The target is an acetolactate synthase small subunit-like ACT domain-containing protein from unclassified Acidobacteriota: MHGIAIYFFNIPGAMMRVLNCFTRRGLIIQAVWCAPLGDRHRATVLVEAKAITVEQIVRELKSTVGVDSVQVLEKPQAEQLTQSHAEVTNGTNGSTVVKLSGPAEENRYLLEWLGAK

The starting binder is an antibody Fv: VH: QVQLQESGPGLVKPSQTLSLTCTVSAYSITGGFDWNWIRQHPGKGLEWIGYINGDGITNYNPSLKSRVTISRDTSKNQFSLKLSSVTAADTAVYYCARLSTLLRDQSWGQGTTLTVSS VL: DIQMTQSPSSLSASVGDRVTITCRASQNIYNVLAWYQQKPGKVPKPLIYSASKLESGVPSRFSGSGSGTDFTLTISSLQPEDVATYFCHQSLRIPKTFGAGTKLELK

Predicted starting complex, target first:
Amino acid sequence: MHGIAIYFFNIPGAMMRVLNCFTRRGLIIQAVWCAPLGDRHRATVLVEAKAITVEQIVRELKSTVGVDSVQVLEKPQAEQLTQSHAEVTNGTNGSTVVKLSGPAEENRYLLEWLGAK
Amino acid sequence: QVQLQESGPGLVKPSQTLSLTCTVSAYSITGGFDWNWIRQHPGKGLEWIGYINGDGITNYNPSLKSRVTISRDTSKNQFSLKLSSVTAADTAVYYCARLSTLLRDQSWGQGTTLTVSS
Amino acid sequence: DIQMTQSPSSLSASVGDRVTITCRASQNIYNVLAWYQQKPGKVPKPLIYSASKLESGVPSRFSGSGSGTDFTLTISSLQPEDVATYFCHQSLRIPKTFGAGTKLELK
Repeated sequence: MHGIAIYFFNIPGAMMRVLNCFTRRGLIIQAVWCAPLGDRHRATVLVEAKAITVEQIVRELKSTVGVDSVQVLEKPQAEQLTQSHAEVTNGTNGSTVVKLSGPAEENRYLLEWLGAK
Repeated sequence: QVQLQESGPGLVKPSQTLSLTCTVSAYSITGGFDWNWIRQHPGKGLEWIGYINGDGITNYNPSLKSRVTISRDTSKNQFSLKLSSVTAADTAVYYCARLSTLLRDQSWGQGTTLTVSS
Repeated sequence: DIQMTQSPSSLSASVGDRVTITCRASQNIYNVLAWYQQKPGKVPKPLIYSASKLESGVPSRFSGSGSGTDFTLTISSLQPEDVATYFCHQSLRIPKTFGAGTKLELK
């Protein structure tokens, strides 16, 4: 299991070209997080692949139009991504409680984009 | 307002390593922007040297890549340029900058002049 | 590398004139283009981002247009304080590159 962070300018077709680097290889994308970050977008893609395949993907991403930087996440970060989920429970007064679990950085980007900060 | 300030020597001898530091205030260098070094040769245009982004990823101008290192000290909110094996051709004004092309809020330092003289 | 070609390299105009400066990229850069103003001895000042959007505090007489490979900076009515060199900049591809500049002078 590997997490890959991609920093790109959100120009026409950029996100599709980023994702196609994975899907054209027949890989199943396990999860994607994507949100604005400064004057870029940052996408984090979670995939199951061999290390050599990840190296090939990183090289292709770096030459993809719109992509500025690519980082393979360290193993502890990647493992934390596999545990991302939402828990829904009843609160003490009949309210509904939603707990988000997973990487704080990716959840922060989502919450900021939704205006929930 | 984000503010950037360069510091370093004004004069360096040929073959030495130039070391410049940019101090950033009012915004964390671990934020979402790139932290760039740019230089301007006397009477010439601007040349992009490289950047370090908020996650510490570096990218360099291929023309300088073998001689350039950009690093950061997040505890001091600083990022730095080292340029090795300098020659007279490296004489320029050096700027640090938070560049932003698809979003406003760009900010540049005031520049520092480096002279390479034997 | 993406080459940024500016024209003219210099021009003279009178106060009140409409001034047009062009920038051509050697490859499609979409709208990932900025314009800068630099006065002698000063740091470059950002004017335009995203090809056409004004930076904060930039007078409305400045405008940018274009996308893809051909871009234009326009000053609708030249003022004395607009005497400067103007640069375009692309950041889509590394190395990030600047145009050689257009020196604008008063007649």

Binder residues are marked HC (heavy chain) or LC (light chain) and numbered sequentially along each chain; unmarked residues belong to the target. The site spans strands bearing Y7, L37, R40, R42, D68, S69 and Q71, and loops bearing F9, I11, P12, G38, D39, V65 and G66. Every structure and change in binding here is a prediction, not a measurement.

Each step modifies the reference, meaning the best design so far.

## Step 1: HC 102

Problem: HC L102 rests against F9. Is the predicted effect of L to M at HC position 102 on affinity positive, negative or null?

Solution: Essentially null, so the reference stays. Methionine keeps F9 and adds packing and a backbone hydrogen bond with D39. HC Y51 and HC N59 lose their hydrogen bonds to S69, perhaps cancelling the gain.

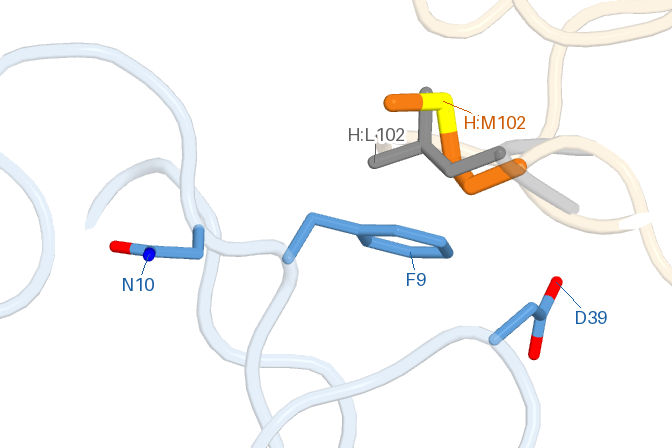
L to M at HC position 102 beside F9, N10 and D39, with the old side chain gray, the new orange and the target blue. Only one of the repeated predictions is pictured each time, with dashes for its possible hydrogen bonds; only those that persist from model to model count as bonds in the text.

## Step 2: HC 57 and 103

Problem: HC I57 lies against Y7, S69 and Q71, and HC L103 against G38 and D39. Compared with the reference, do I to V at HC position 57 and L to T at HC position 103 improve binding?

Solution: Yes, predicted binding improves, and both replacements enter the reference. Valine keeps only Q71 and threonine only D39, so the contacts do not explain the gain.

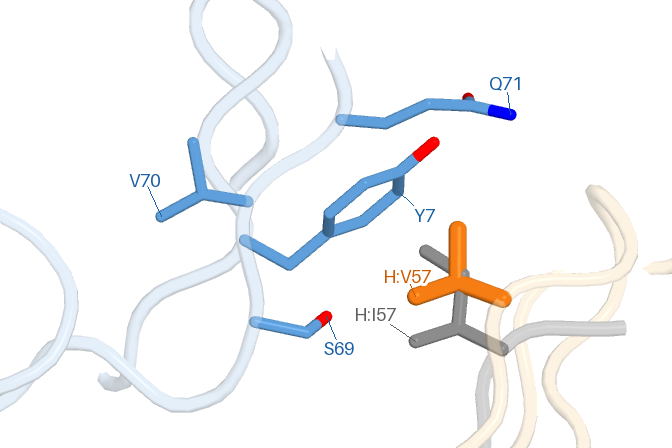
I to V at HC position 57, with Y7, S69 and Q71.

## Step 3: HC 51 and 100

Problem: HC Y51 presses on D68 and hydrogen-bonds to its side chain and backbone, while HC S100 contacts D39. With Y to M at HC position 51 and S to D at HC position 100, does the variant retain less affinity?

Solution: Yes, it is predicted to retain far less. No reliable pose emerges. Methionine lacks tyrosine's hydroxyl, and aspartate might repel D39, but both explanations are conjecture.

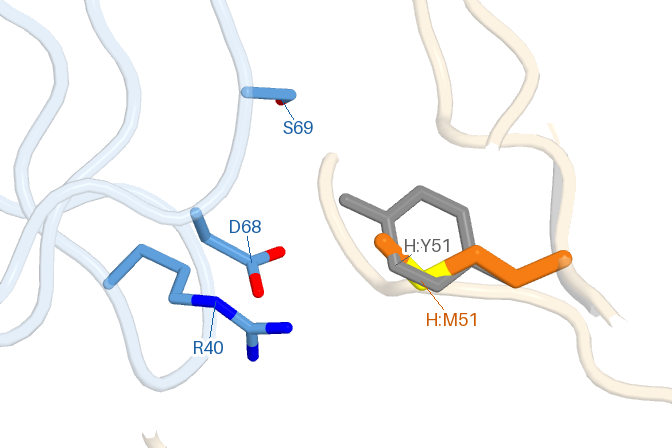
Y to M at HC position 51, overlaid on the earlier pose near R40, D68 and S69.

## Step 4: HC 32 and LC 30

Problem: HC G32 grazes L37, G38 and D39, and LC Y30 covers I11 and P12. Do G to T at HC position 32 and Y to F at LC position 30 leave binding intact?

Solution: No, they impair modelled binding. Threonine meets L37 and makes a backbone hydrogen bond with G38, while phenylalanine keeps I11 and P12. These contacts show no obvious cost; glycine's flexibility or tyrosine's hydroxyl may matter.

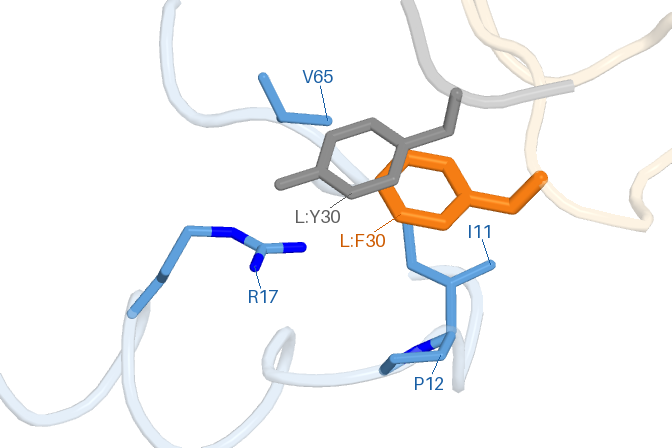
Y to F at LC position 30, with I11, P12 and V65.

## Step 5: LC 91

Problem: LC S91 only brushes F9 and D68. Plainly, does S to M at LC position 91 help or harm binding?

Solution: Neither, really, in the prediction, and the reference stands. Methionine only skims F9, D39, R40 and D68, probably too loosely to matter. HC S100, HC L102 and HC T103 gain hydrogen bonds to D39, though the last loses its packing there.

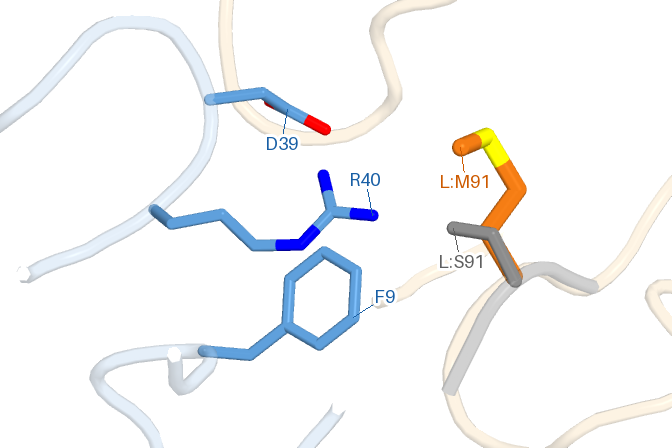
S to M at LC position 91, with F9, D39 and R40.

## Step 6: LC 32 and 91

Problem: LC V32 sits against F9, and LC S91 grazes F9 and D68. Is the effect of V to I at LC position 32 with S to A at LC position 91 positive, negative or null?

Solution: About null for computed affinity, so neither is kept. Isoleucine reaches I11 as well as F9, and alanine stays marginal. This extra hydrophobic contact apparently adds little.

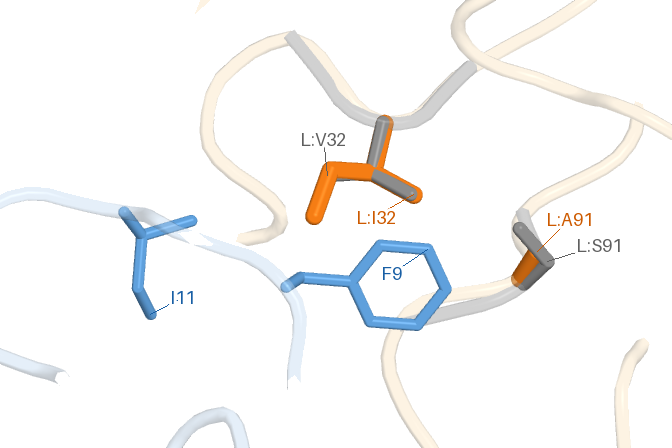
V to I at LC position 32 and S to A at LC position 91 near F9 and I11, with the old binder overlaid on the new pose.

## Step 7: HC 51 and 53

Problem: HC Y51 hydrogen-bonds to D68, while HC N53 scarcely reaches Y7 and S69. Does the version with Y to W at HC position 51 and N to L at HC position 53 improve on the reference?

Solution: No, predicted binding declines sharply. Tryptophan meets R40 instead of D68, leucine meets Y7, and HC L102 leaves F9. As in step 3, losing tyrosine's hold on D68 is a plausible cause, though neither step isolates it.

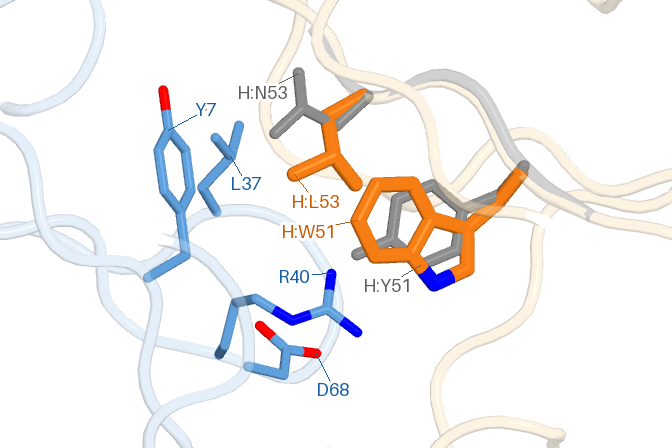
Y to W at HC position 51 and N to L at HC position 53 near Y7, R40 and D68, with the old binder overlaid on the new pose.

## Step 8: HC 59 and LC 96

Problem: HC N59 hydrogen-bonds to the D68 backbone. LC K96 forms a salt bridge with D68 but lies near the similarly charged R40. Is less affinity retained after N to E at HC position 59 and K to E at LC position 96?

Solution: Yes, much less, as modelled. LC E96 pairs with R40 and HC E59 contacts S69, but their former bonds to D68 vanish, as does HC Y51's packing there. Crowding acidic D68 with carboxylates probably costs more than the new bridge repays.

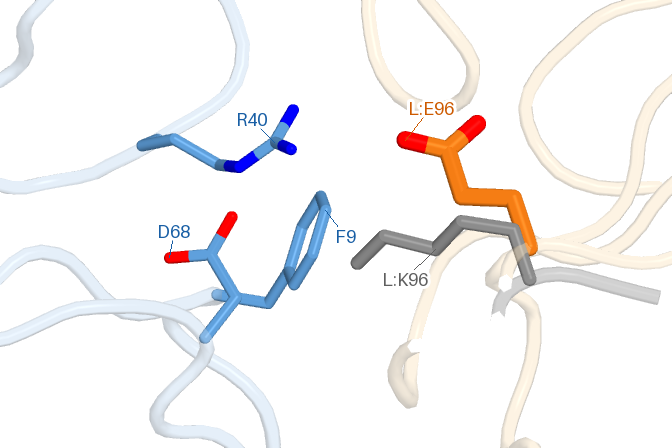
K to E at LC position 96, with F9, R40 and D68.

## Step 9: LC 30

Problem: LC Y30 lies across I11 and P12. Does Y to I at LC position 30 leave binding intact?

Solution: No, it impairs predicted binding. Isoleucine keeps I11 but misses P12, and the hydrogen bonds from HC N59 to D68 and HC T101 to D39 disappear. Aromatic rings stack well against proline, which may be what isoleucine cannot replace.

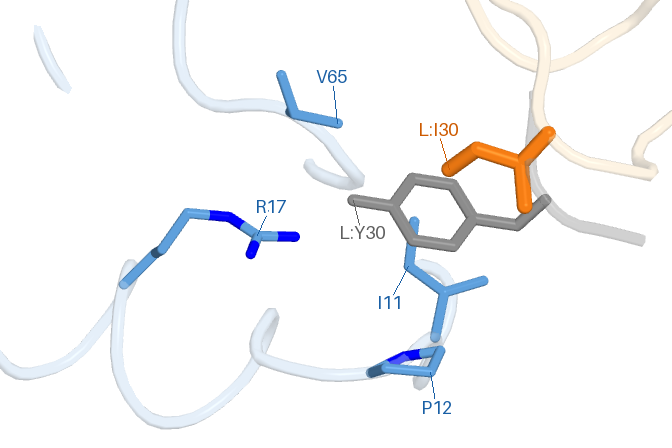
Y to I at LC position 30, with I11, P12 and V65.

## Step 10: HC 57 and LC 92

Problem: HC V57 contacts Q71, and LC L92 contacts F9. Do V to L at HC position 57 and L to G at LC position 92 help or harm?

Solution: They harm computed binding. HC L57 adds Y7, while LC G92 trades F9 for a backbone hydrogen bond with G66. LC Y30 loses P12, and LC K96 loses its bridge to D68. Removing the side chain beside F9 may loosen the light chain's fit, despite new heavy-chain contacts.

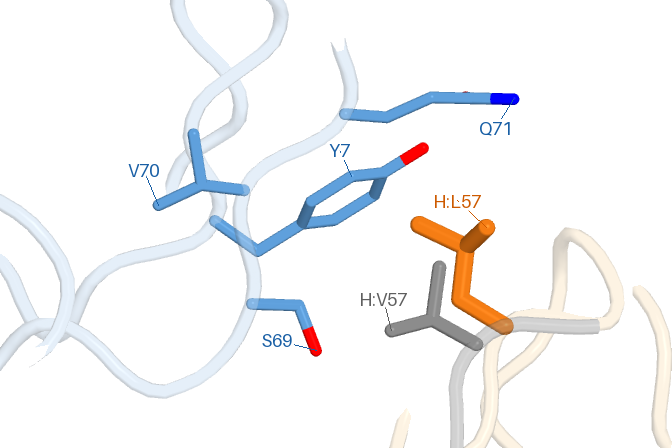
V to L at HC position 57, with Y7, S69 and Q71.

## Step 11: LC 91 and 94

Problem: LC S91 skims F9 and D68, and LC I94 hardly reaches D68. Is the effect of S to A at LC position 91 with I to K at LC position 94 positive, negative or null?

Solution: Positive for predicted affinity, and both join the reference. Lysine lies along D68 and hydrogen-bonds to its backbone, while alanine remains peripheral. A positive charge near this acid is an appealing explanation, but alanine may contribute too.

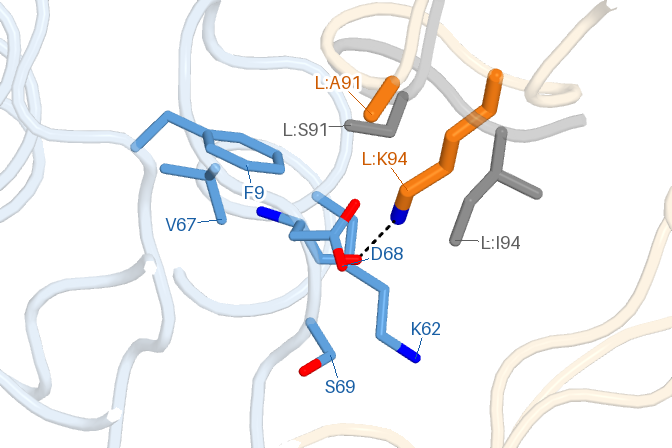
I to K at LC position 94 and S to A at LC position 91, with F9, D68 and S69.

## Step 12: HC 103 and LC 92

Problem: HC T103 contacts D39, and LC L92 now contacts F9 and I11. Does binding improve with T to I at HC position 103 and L to N at LC position 92?

Solution: No, modelled binding declines steeply. Isoleucine adds G38, but asparagine only brushes F9, I11 and G66, and HC N59 and LC K96 lose their bonds to D68. Together with step 10, this suggests that F9 prefers a hydrophobic partner at LC position 92.

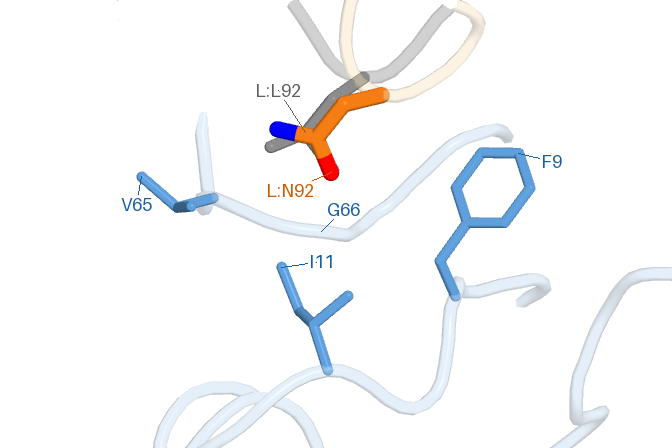
L to N at LC position 92, with F9, I11 and G66.

## Step 13: HC 103

Problem: HC T103 rests on D39. With T to L at HC position 103, restoring the starting residue, does the variant retain less affinity?

Solution: No, it is predicted to retain about the same, and threonine stays. Leucine covers G38 and D39, and HC L102 gains a backbone hydrogen bond to D39. This tolerance hints that valine mattered more in step 2, although the background has since changed.

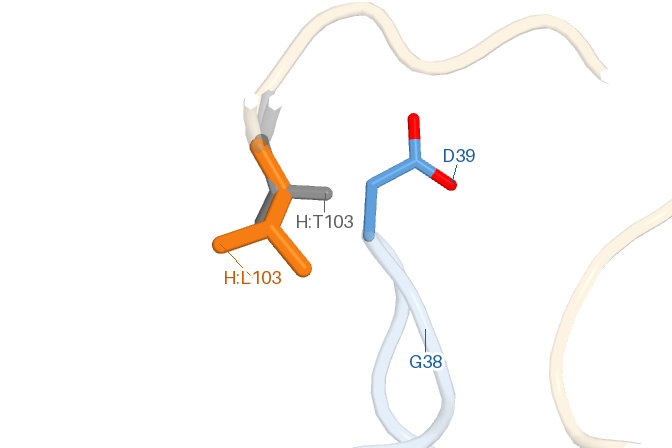
T to L at HC position 103, with G38 and D39.

## Step 14: HC 32 and LC 91

Problem: HC G32 now shares a backbone hydrogen bond with G38, and LC A91 grazes F9 and D68. Do G to W at HC position 32 and A to Y at LC position 91 leave binding intact?

Solution: No, they severely impair predicted binding. The variant cannot be placed with confidence, so its contacts are unknown. One or both large rings may simply lack room.

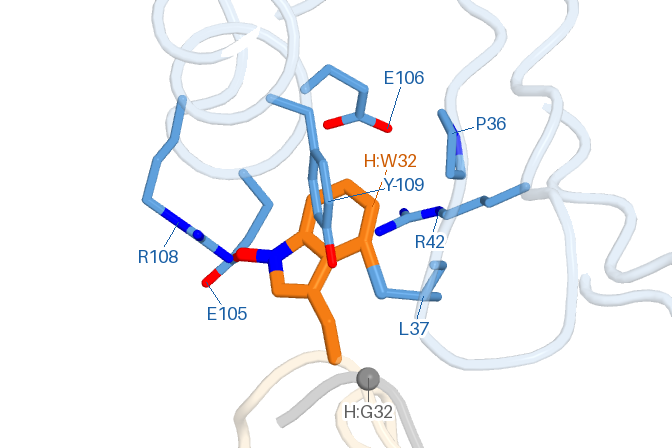
G to W at HC position 32, with P36, L37 and R42.

## Step 15: HC 34

Problem: HC D34 forms a salt bridge with R40 but sits near the acids D39 and D68. Does D to W at HC position 34 help or harm?

Solution: It helps predicted binding and enters the reference. Tryptophan spreads over Y7, L37 and R40, and HC L102 gains a backbone hydrogen bond to D39, although LC K94 lets go of D68. Broad packing and relief from charge repulsion probably outweigh the lost salt bridge.

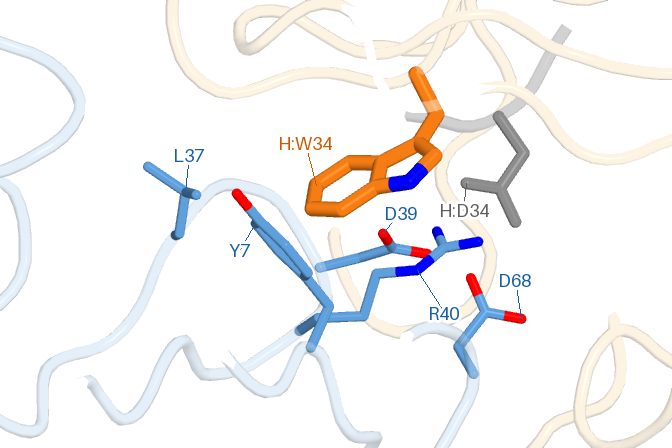
D to W at HC position 34, with Y7, L37, D39, R40 and D68.

## Step 16: HC 53 and LC 92

Problem: HC N53 just reaches Y7, and LC L92 leans on F9. Is the effect of N to I at HC position 53 with L to I at LC position 92 positive, negative or null?

Solution: Negative for computed affinity. HC I53 meets Y7, and LC I92 meets F9 and I11. However, HC D55 and HC V57 lose their packing against Y7, and HC D55 loses its salt bridge with R42. The new contacts may displace more useful ones.

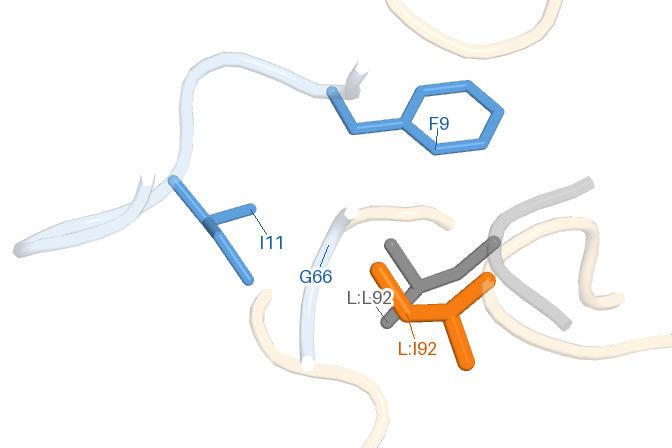
L to I at LC position 92, with F9, I11 and G66.

## Step 17: HC 105 and LC 91

Problem: HC D105 has no lasting target contact, and LC A91 brushes F9 and D68. Do D to P at HC position 105 and A to S at LC position 91 improve on the reference?

Solution: No, predicted binding declines greatly. Neither position changes its contacts, but elsewhere HC T101 loses its hydrogen bond to D39 and packing on Y7 thins, while HC S100 gains a bond to D39. Since earlier references accommodate the serine, proline may be distorting the third heavy-chain binding loop.

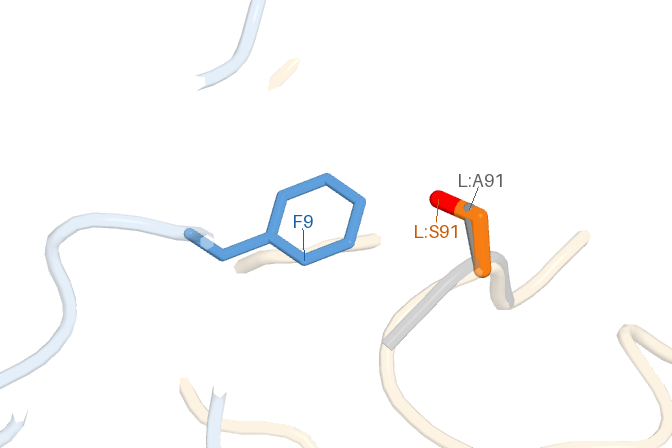
A to S at LC position 91, with F9.

## The resulting design

The best design is the reference from step 15, predicted to bind far better than the start. It carries D to W at HC position 34, I to V at HC position 57, L to T at HC position 103, S to A at LC position 91 and I to K at LC position 94.

Its sequence is: VH: QVQLQESGPGLVKPSQTLSLTCTVSAYSITGGFWWNWIRQHPGKGLEWIGYINGDGVTNYNPSLKSRVTISRDTSKNQFSLKLSSVTAADTAVYYCARLSTLTRDQSWGQGTTLTVSS VL: DIQMTQSPSSLSASVGDRVTITCRASQNIYNVLAWYQQKPGKVPKPLIYSASKLESGVPSRFSGSGSGTDFTLTISSLQPEDVATYFCHQALRKPKTFGAGTKLELK

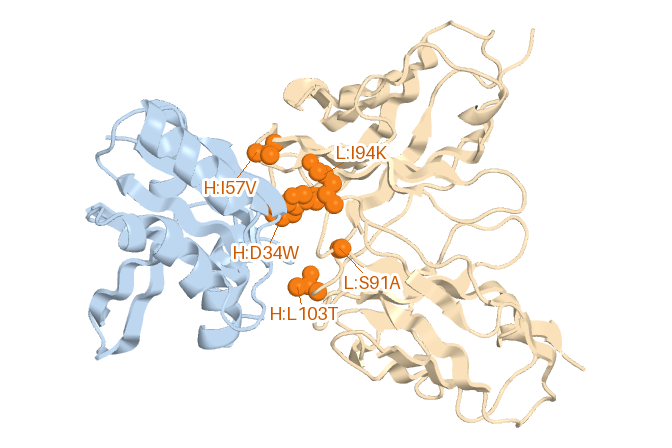
The final complex, with the target pale blue, the binder pale orange and side chains that differ from the start as orange spheres.

## What this target wants

The predictions favor aromatic side chains at two positions tested alone: tryptophan at HC position 34 against Y7, L37 and R40, and tyrosine at LC position 30 against I11 and P12. Around F9 they favor hydrophobic partners, supplied by LC L92, LC V32 and HC L102.

At D68 they favor hydrogen-bond donors and positive charge, from HC Y51, HC N59 and LC K96, though this evidence comes from paired replacements. HC D55 and HC V57 cover Y7, with the aspartate also bridging to R42, while HC positions 100 to 103 hold D39 through packing and backbone hydrogen bonds.

The predictions disfavor added acids near D68 and glycine or asparagine at LC position 92. More tentatively, they disfavor large rings at HC position 32 and LC position 91, branched hydrophobic residues at HC position 53, and proline at HC position 105.